Student: The target is a DUF3757 domain-containing protein from Legionella.

Target sequence: MNNWRLVPGLFFIIFSTFVQAKLYTLACPKQINRTEHINNSQDNWETLPDIPNNFLNGVSFYSGHPKKGVSLRPNSIKKNMAKWTFSGKETIYIVCEYNQTGIKLAQPLAKKTSQCTVDYNPYLKTNDGFLPEKIQCTN

Starting binder: GVLSKKEIEDFLNEEQKKRPPLTEEVKEEILKIAYERIEAGQAVTAEVDDDGIAYLVVANSEGLLSQ

Predicted structure:
């Protein structure tokens, strides 16, 4: 008996086990507001108020937590898009960067995220490069 | 040089004629961003890259040295 009839349910089960990549989006806040003060006051010097608005100026990805992790270079860079691919061995963090401040916002990406793209404004940029508009990832 | 709000509008209106993907909705969003940055103390200039593509550039213009 050399030919077996495949059970239709078996073929259906095989197709249903294919894992499809899922596209998901992330959004960095477009701005943050902060106040600041000097912890060690300076005699005879007046503190002038800072600009209260800090606008989104960049997006980066880190392998591991950003305080100890490694900032990842994108695998491809175009004028209005950058793409990162990930090995999946470490937790990847997305980091939102803001003008005129060292404050950054960070969160881990979803598990099994294999890549992200950042689309940039094609008309408007900063001294640090193009403005991030859209962040899409695949897990 | 630093562009006025009117010069930014003129820039985008000229780019709208040249680049079909620049819709009225996208133009309005870019204007909103540029005006918000100006109100926050930044300045807007224009640059043209090696391919002839023009961009608005937002940069810090405040903090001129007291000289």
């Amino acid at each position: 008996m050399n030919n077996w009839r495949l059970v239709p349910g078996l073929f259906f089960i095989i197709f249903s086990t294919f894992v499809q990549a899922k596209l998901y989006t992330l959004a960095c806040p477009k701005q943050i507001n902060r106040t600041e003060h000097i912890n060690n006051s300076q005699d005879n010097w007046e503190t002038l108020p800072d600009i209260p608005n800090n606008f989104l100026n960049g997006v980066s990805f880190y392998s591991g937590h950003p305080k100890k992790g490694v900032s990842l270079r994108p695998n491809s860079i175009k004028k209005n898009m950058a793409k990162w691919t990930f090995s999946g061995k470490e937790t990847i963090y997305i980091v939102c960067e803001y003008n005129q401040t060292g404050i950054k916002l960070a969160q881990p990406l979803a598990k099994k995220t294999s890549q992200c793209t950042v689309d940039y404004n094609p008309y408007l940029k900063t001294n640090d490069g193009f403005l991030p508009e859209k962040i899409q990832c695949t897990n | 040089g630093v562009l006025s709000k009117k010069e930014i509008e003129d820039f985008l209106n000229e780019e709208q004629k040249k680049r079909p993907p620049l819709t009225e909705e996208v133009k309005e969003e870019i204007l909103k961003i540029a005006y918000e940055r100006i109100e926050a103390g930044q300045a807007v200039t224009a640059e043209v890259d090696d391919d002839g593509i023009a961009y608005l550039v937002v940069a810090n213009s405040e903090g001129l040295l007291s000289q």

Tutor: All the structures and binding effects we discuss are computational predictions, not experimental findings.

Student: Do P to E at position 21 and V to I at 58 weaken the binder's hold?

Tutor: No, the predicted hold is firmer, so this becomes the incumbent. Loop position 21 only grazes target Y123 either way. Strand position 58 keeps its backbone hydrogen bond to target K125, and the larger isoleucine now reaches target L124, plausibly burying more nonpolar surface. Binder R37 gains a hydrogen bond to target N57, while three salt bridges to target K79 and K125 disappear.

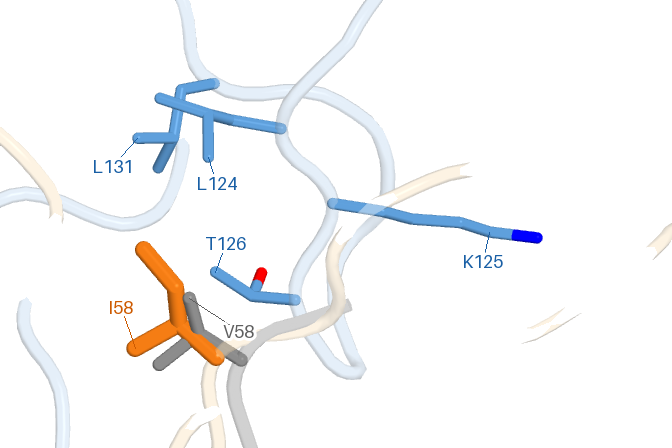
V to I at 58 near target L124 and K125, with the old side chain gray, the new orange and target residues blue. Each close-up shows one of several predicted models, with close polar atoms joined by dashes; the text goes by what most predictions agree on, which may be fewer bonds.

Student: Do I to V at 30, R to Q at 37, L to H at 56 and N to K at 60 improve affinity?

Tutor: No, predicted affinity is far poorer, and no reliable bound arrangement emerges. Binder I30 and L56 had both rested against target L124, N60 against target Q100, and R37 had engaged target F55, L56 and N57. Any of these swaps could be responsible.

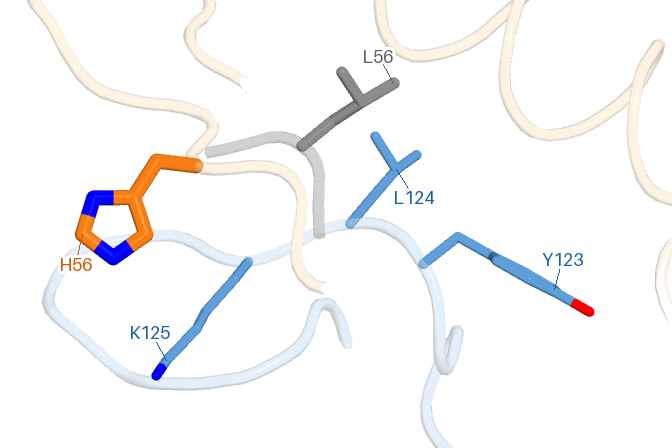
L to H at 56, overlaid on the earlier pose, near target Y123, L124 and K125.

Student: What happens to binding with E to Q at 21 and I to V at 33?

Tutor: It is predicted to go down. Position 21 still grazes target Y123, and position 33, in the second helix, still meets target L124. Valine may fill that space less well, but the contacts don't settle it.

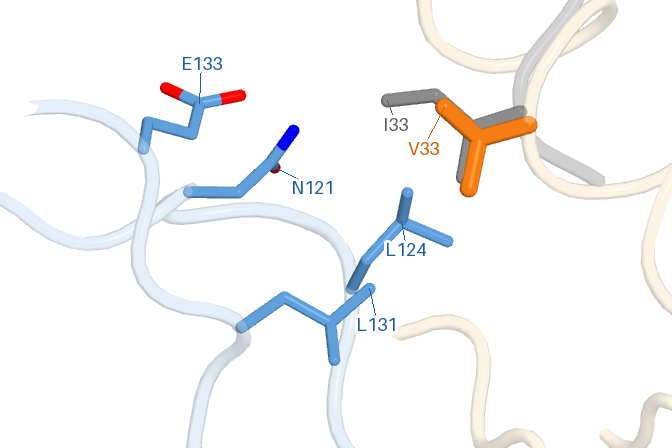
I to V at 33 near target L124 and L131.

Student: V to K at 48 with I to V at 58: gain, loss or wash?

Tutor: A predicted loss. Strand position 48 has no lasting target contact either way. V58 keeps the backbone bond but lets go of target L124, and binder R37 loses target N57, so I suspect the shorter side chain.

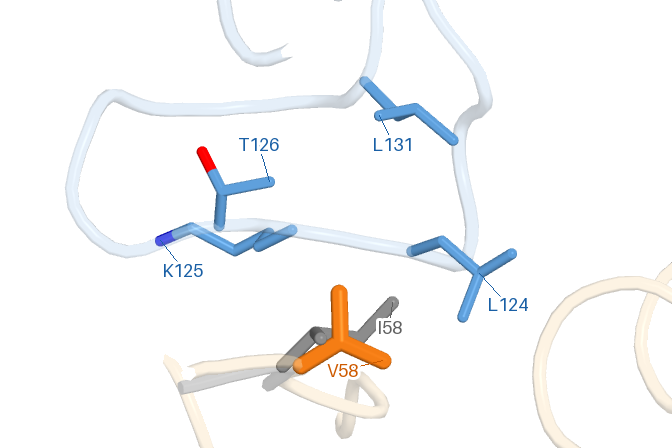
I to V at 58 near target L124 and K125.

Student: Is complex formation favored by I to V at 58 with N to H at 60?

Tutor: Disfavored, in the model. Loop position 60 still lies against target Q100, but 58 again loses target L124. Binder R37 gives up its hydrogen bonds to target L56 and N57, and a regained salt bridge from binder E47 to target K125 apparently can't compensate.

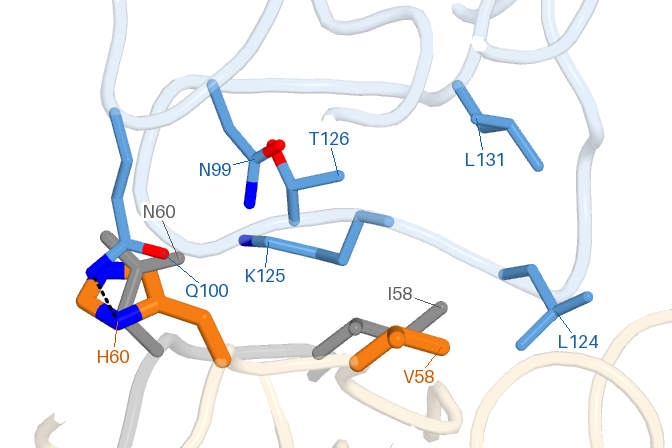
I to V at 58 and N to H at 60 near target Q100, L124 and K125.

Student: Do A to V at 34 and G to E at 63 loosen the hold?

Tutor: No, the modelled hold tightens, and both are carried forward. Neither helical position had a steady contact. Now V34 brushes target L124 and E63 brushes target N127. Such light touches explain little, though replacing glycine might also steady the third helix.

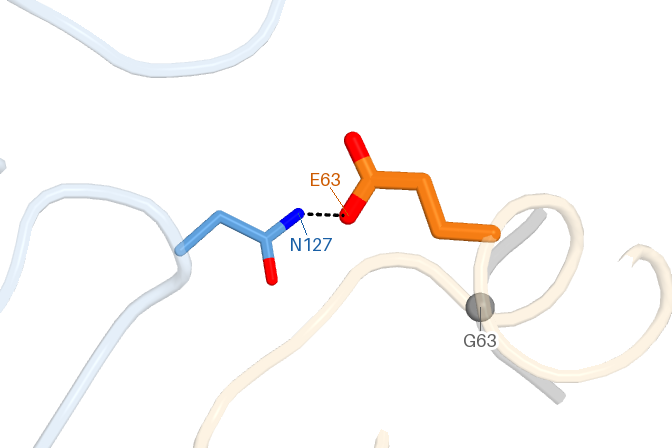
G to E at 63 near target N127.

Student: Do R to I at 19, L to F at 22, R to W at 37 and V to D at 57 give better affinity than the incumbent?

Tutor: No, much poorer predicted affinity. In the loop, I19 largely withdraws from target Y123, while F22 stays against it. Strand residue D57 moves closer to target K125. W37 covers target F55, L124 and L131 but loses both of arginine's hydrogen bonds. Those bonds may matter more than added bulk, though four swaps blur the cause.

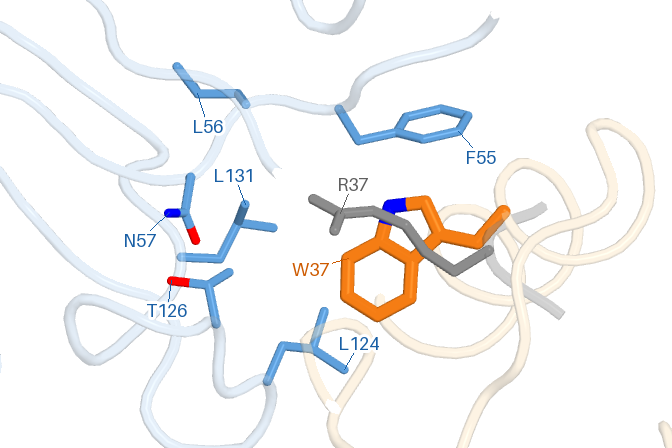
R to W at 37 near target F55, L56, N57, L124 and L131.

Student: What happens with I to S at 30 and A to H at 40?

Tutor: Predicted binding stays about put, so the incumbent remains. In the second helix, S30 keeps target L124 and trades packing on Y123 for a hydrogen bond to N121, perhaps an even exchange. H40 meets target N53 and F55, as alanine did.

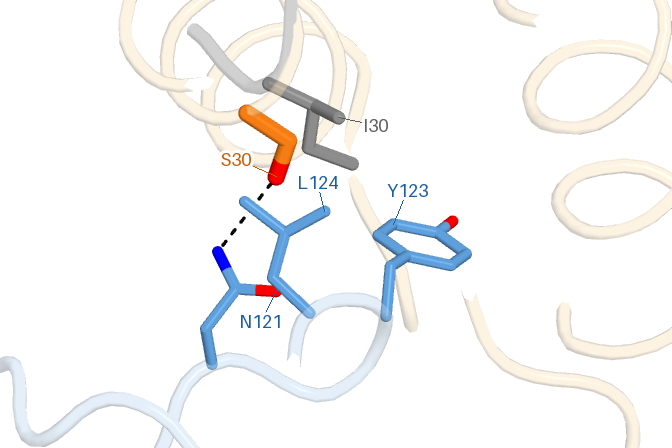
I to S at 30 near target N121, Y123 and L124.

Student: And I to V at 58 with E to I at 63: gain, loss or wash?

Tutor: A computed loss. Position 63 still just brushes target N127. Position 58 keeps its backbone bond, and here even isoleucine shows no packing on target L124. Still, all three returns to valine fare worse and lose the bond from binder R37 to target N57, suggesting that isoleucine helps seat the binder.

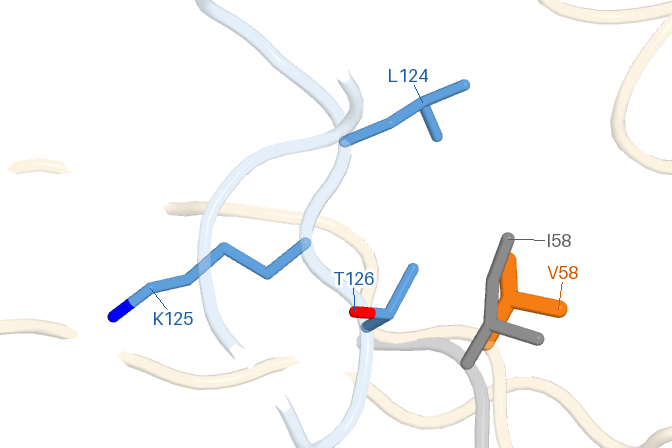
I to V at 58 near target L124, K125 and T126.

Student: Is the complex favored by V to I at 34, R to Q at 37, A to S at 40 and L to K at 56?

Tutor: Strongly disfavored in the prediction, which finds no trustworthy docking. Binder V34 had brushed target L124, and R37 and A40 had covered target F55. Lysine at 56 would put a charge where leucine met target L124. As in the second step, 37 and 56 change together, so I can't separate them.

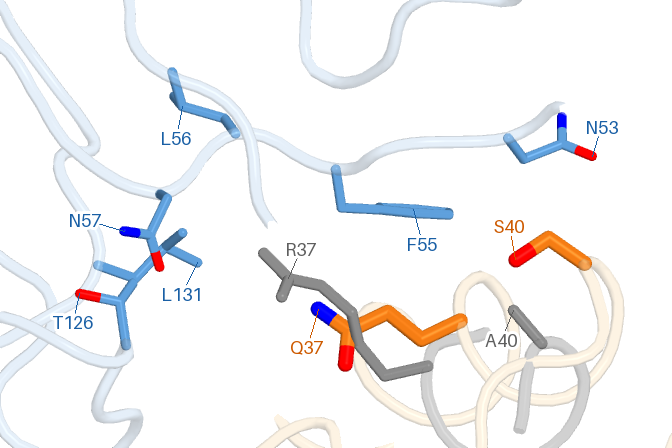
R to Q at 37 and A to S at 40 near target N53, F55, L56 and N57.

Student: Do E to Q at 28, A to P at 46, V to K at 48 and D to E at 50 reduce the hold?

Tutor: No, the computed hold grows firmer, and all four join the incumbent. They lie in the second helix, the first strand and a loop, none steadily touching the target before or after. Binder I33 gains target L131, so the effect may be indirect. K48 also appeared in the fourth step, which further suggests V58 was the trouble there.

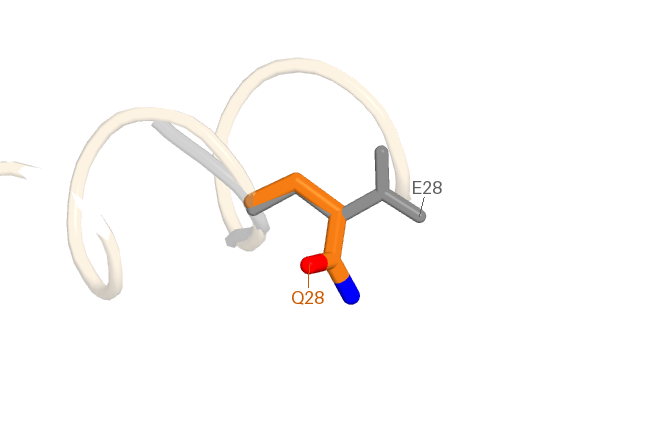
E to Q at 28, with no target residue close enough to draw.

Student: Do Y to F at 35 and A to G at 43 improve affinity?

Tutor: No, predicted affinity is about equal, and neither is kept. These helix and strand positions make no steady target contact, so the target probably doesn't sense the missing hydroxyl or methyl.

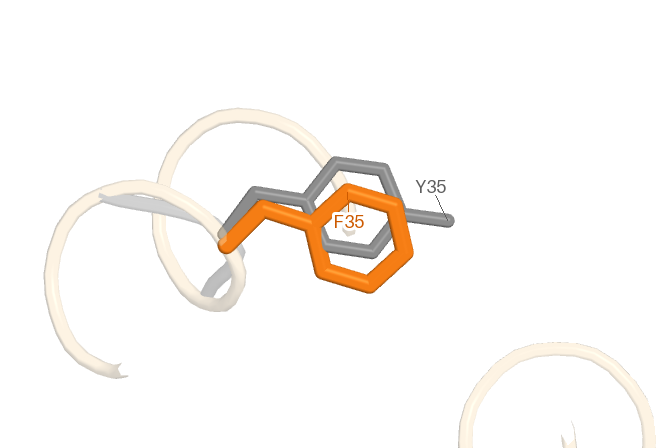
Y to F at 35, with no target residue near enough to show.

Student: What happens with R to G at 37 and N to P at 60?

Tutor: Predicted binding falls sharply. P60 keeps target Q100 and adds I51, but G37 hardly reaches target F55 and loses both hydrogen bonds. Binder I30, I33 and E36 also shed contacts. Glycine probably both removes an anchor and loosens the helix, although proline may contribute.

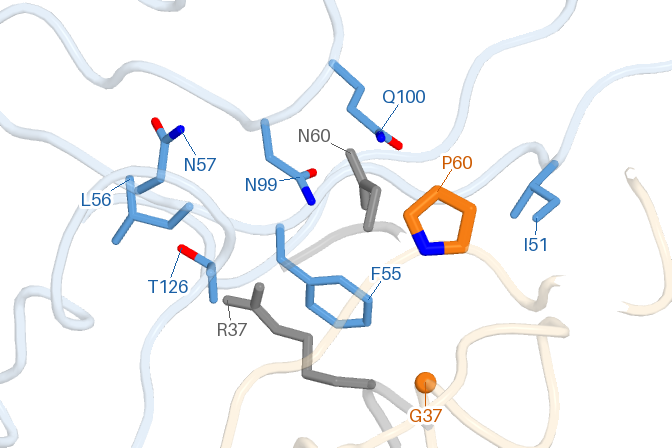
R to G at 37 and N to P at 60 near target I51, F55, N57 and Q100.

Student: I to M at 30 with L to Y at 56: gain, loss or wash?

Tutor: A large predicted loss. M30 keeps target Y123 but loses L124. Y56 retains leucine's backbone bonds to target Y123 and K125 and its contact with L124. Since the step with serine at 30 was tolerated, I suspect the bulky ring fits poorly, though the contacts don't show it.

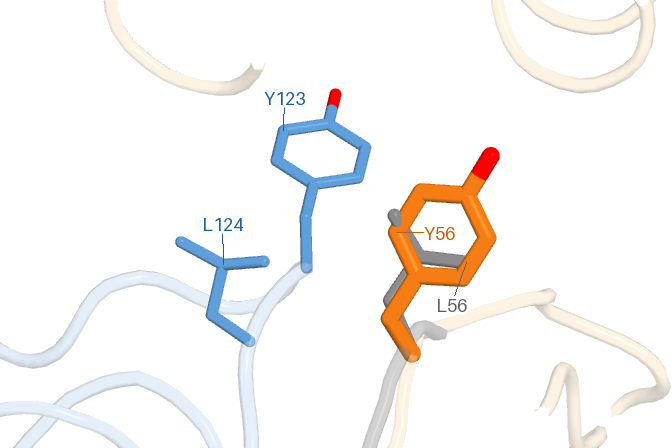
L to Y at 56 near target Y123 and L124.

Student: Is complex formation favored by V to L at 34 and I to L at 53?

Tutor: Neither favored nor disfavored, as modelled, so the incumbent stands. Strand position 53 still grazes target K79. L34 settles against target L124 while binder L56 loses that contact, so one leucine may simply displace another.

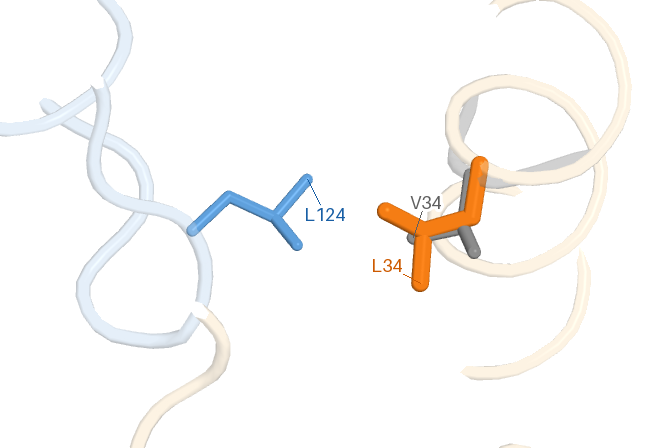
V to L at 34 near target L124.

Student: Do L to I at 22, A to M at 40, V to T at 57 and E to N at 63 weaken the hold?

Tutor: No, the predicted hold is about unchanged, and none is kept. I22 stays on target Y123, and T57 still grazes target K125. M40 reaches beyond target F55 to I51 and N53, while N63 loses the hydrogen bond that glutamate makes to target N127 in the incumbent. These may cancel.

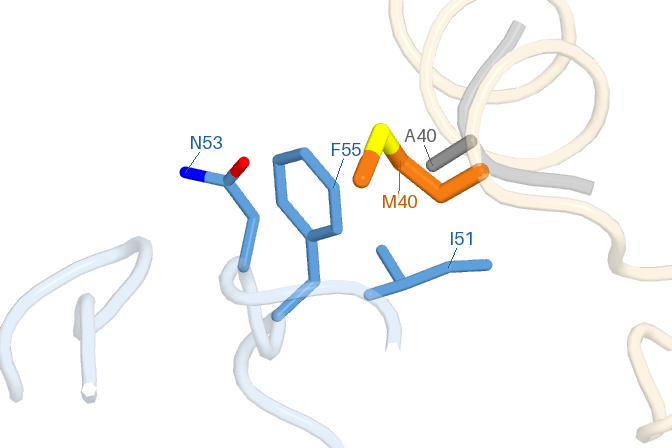
A to M at 40 near target I51, N53 and F55.

Student: Which design comes out best overall?

Tutor: The one combining the first, sixth and eleventh steps. It is predicted to bind far better than the start, with a confidently modelled interface.

Final binder: GVLSKKEIEDFLNEEQKKRPELTEEVKQEILKIVYERIEAGQAVTPEKDEDGIAYLVIANSEELLSQ

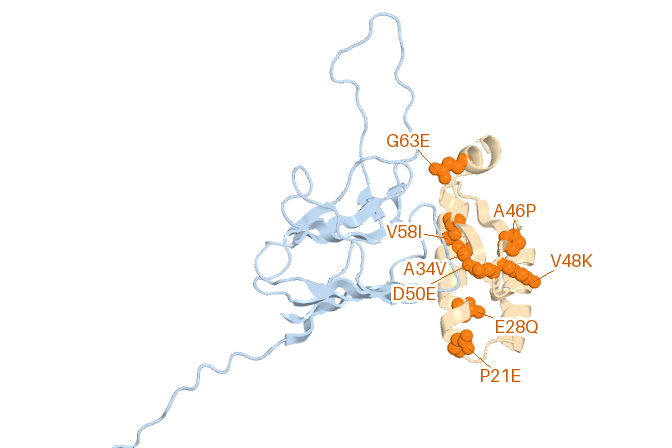
The final complex, with the target pale blue, the binder pale orange and side chains that differ from the start as orange spheres.

Student: So what does this target want from a binder?

Tutor: The predictions favor a strand whose backbone bonds to target Y123 and K125 through binder positions 56 and 58, with leucine at 56 and isoleucine at 58. Nonpolar side chains gather around target Y123 and L124, notably binder L22, I30, I33 and Y55, with I33 also reaching target L131. They favor arginine at 37, long enough to lie on target F55 while hydrogen bonding to target N57 and the backbone of L56. Glutamate at 63 can bond to target N127, and position 40 appears to accept larger residues.

They argue against replacing binder R37 or L56, since every such variant fares far worse, and against shrinking 58 or perhaps 33 to valine, though each of those swaps comes with others. Extra contacts or salt bridges alone don't reliably improve predicted binding.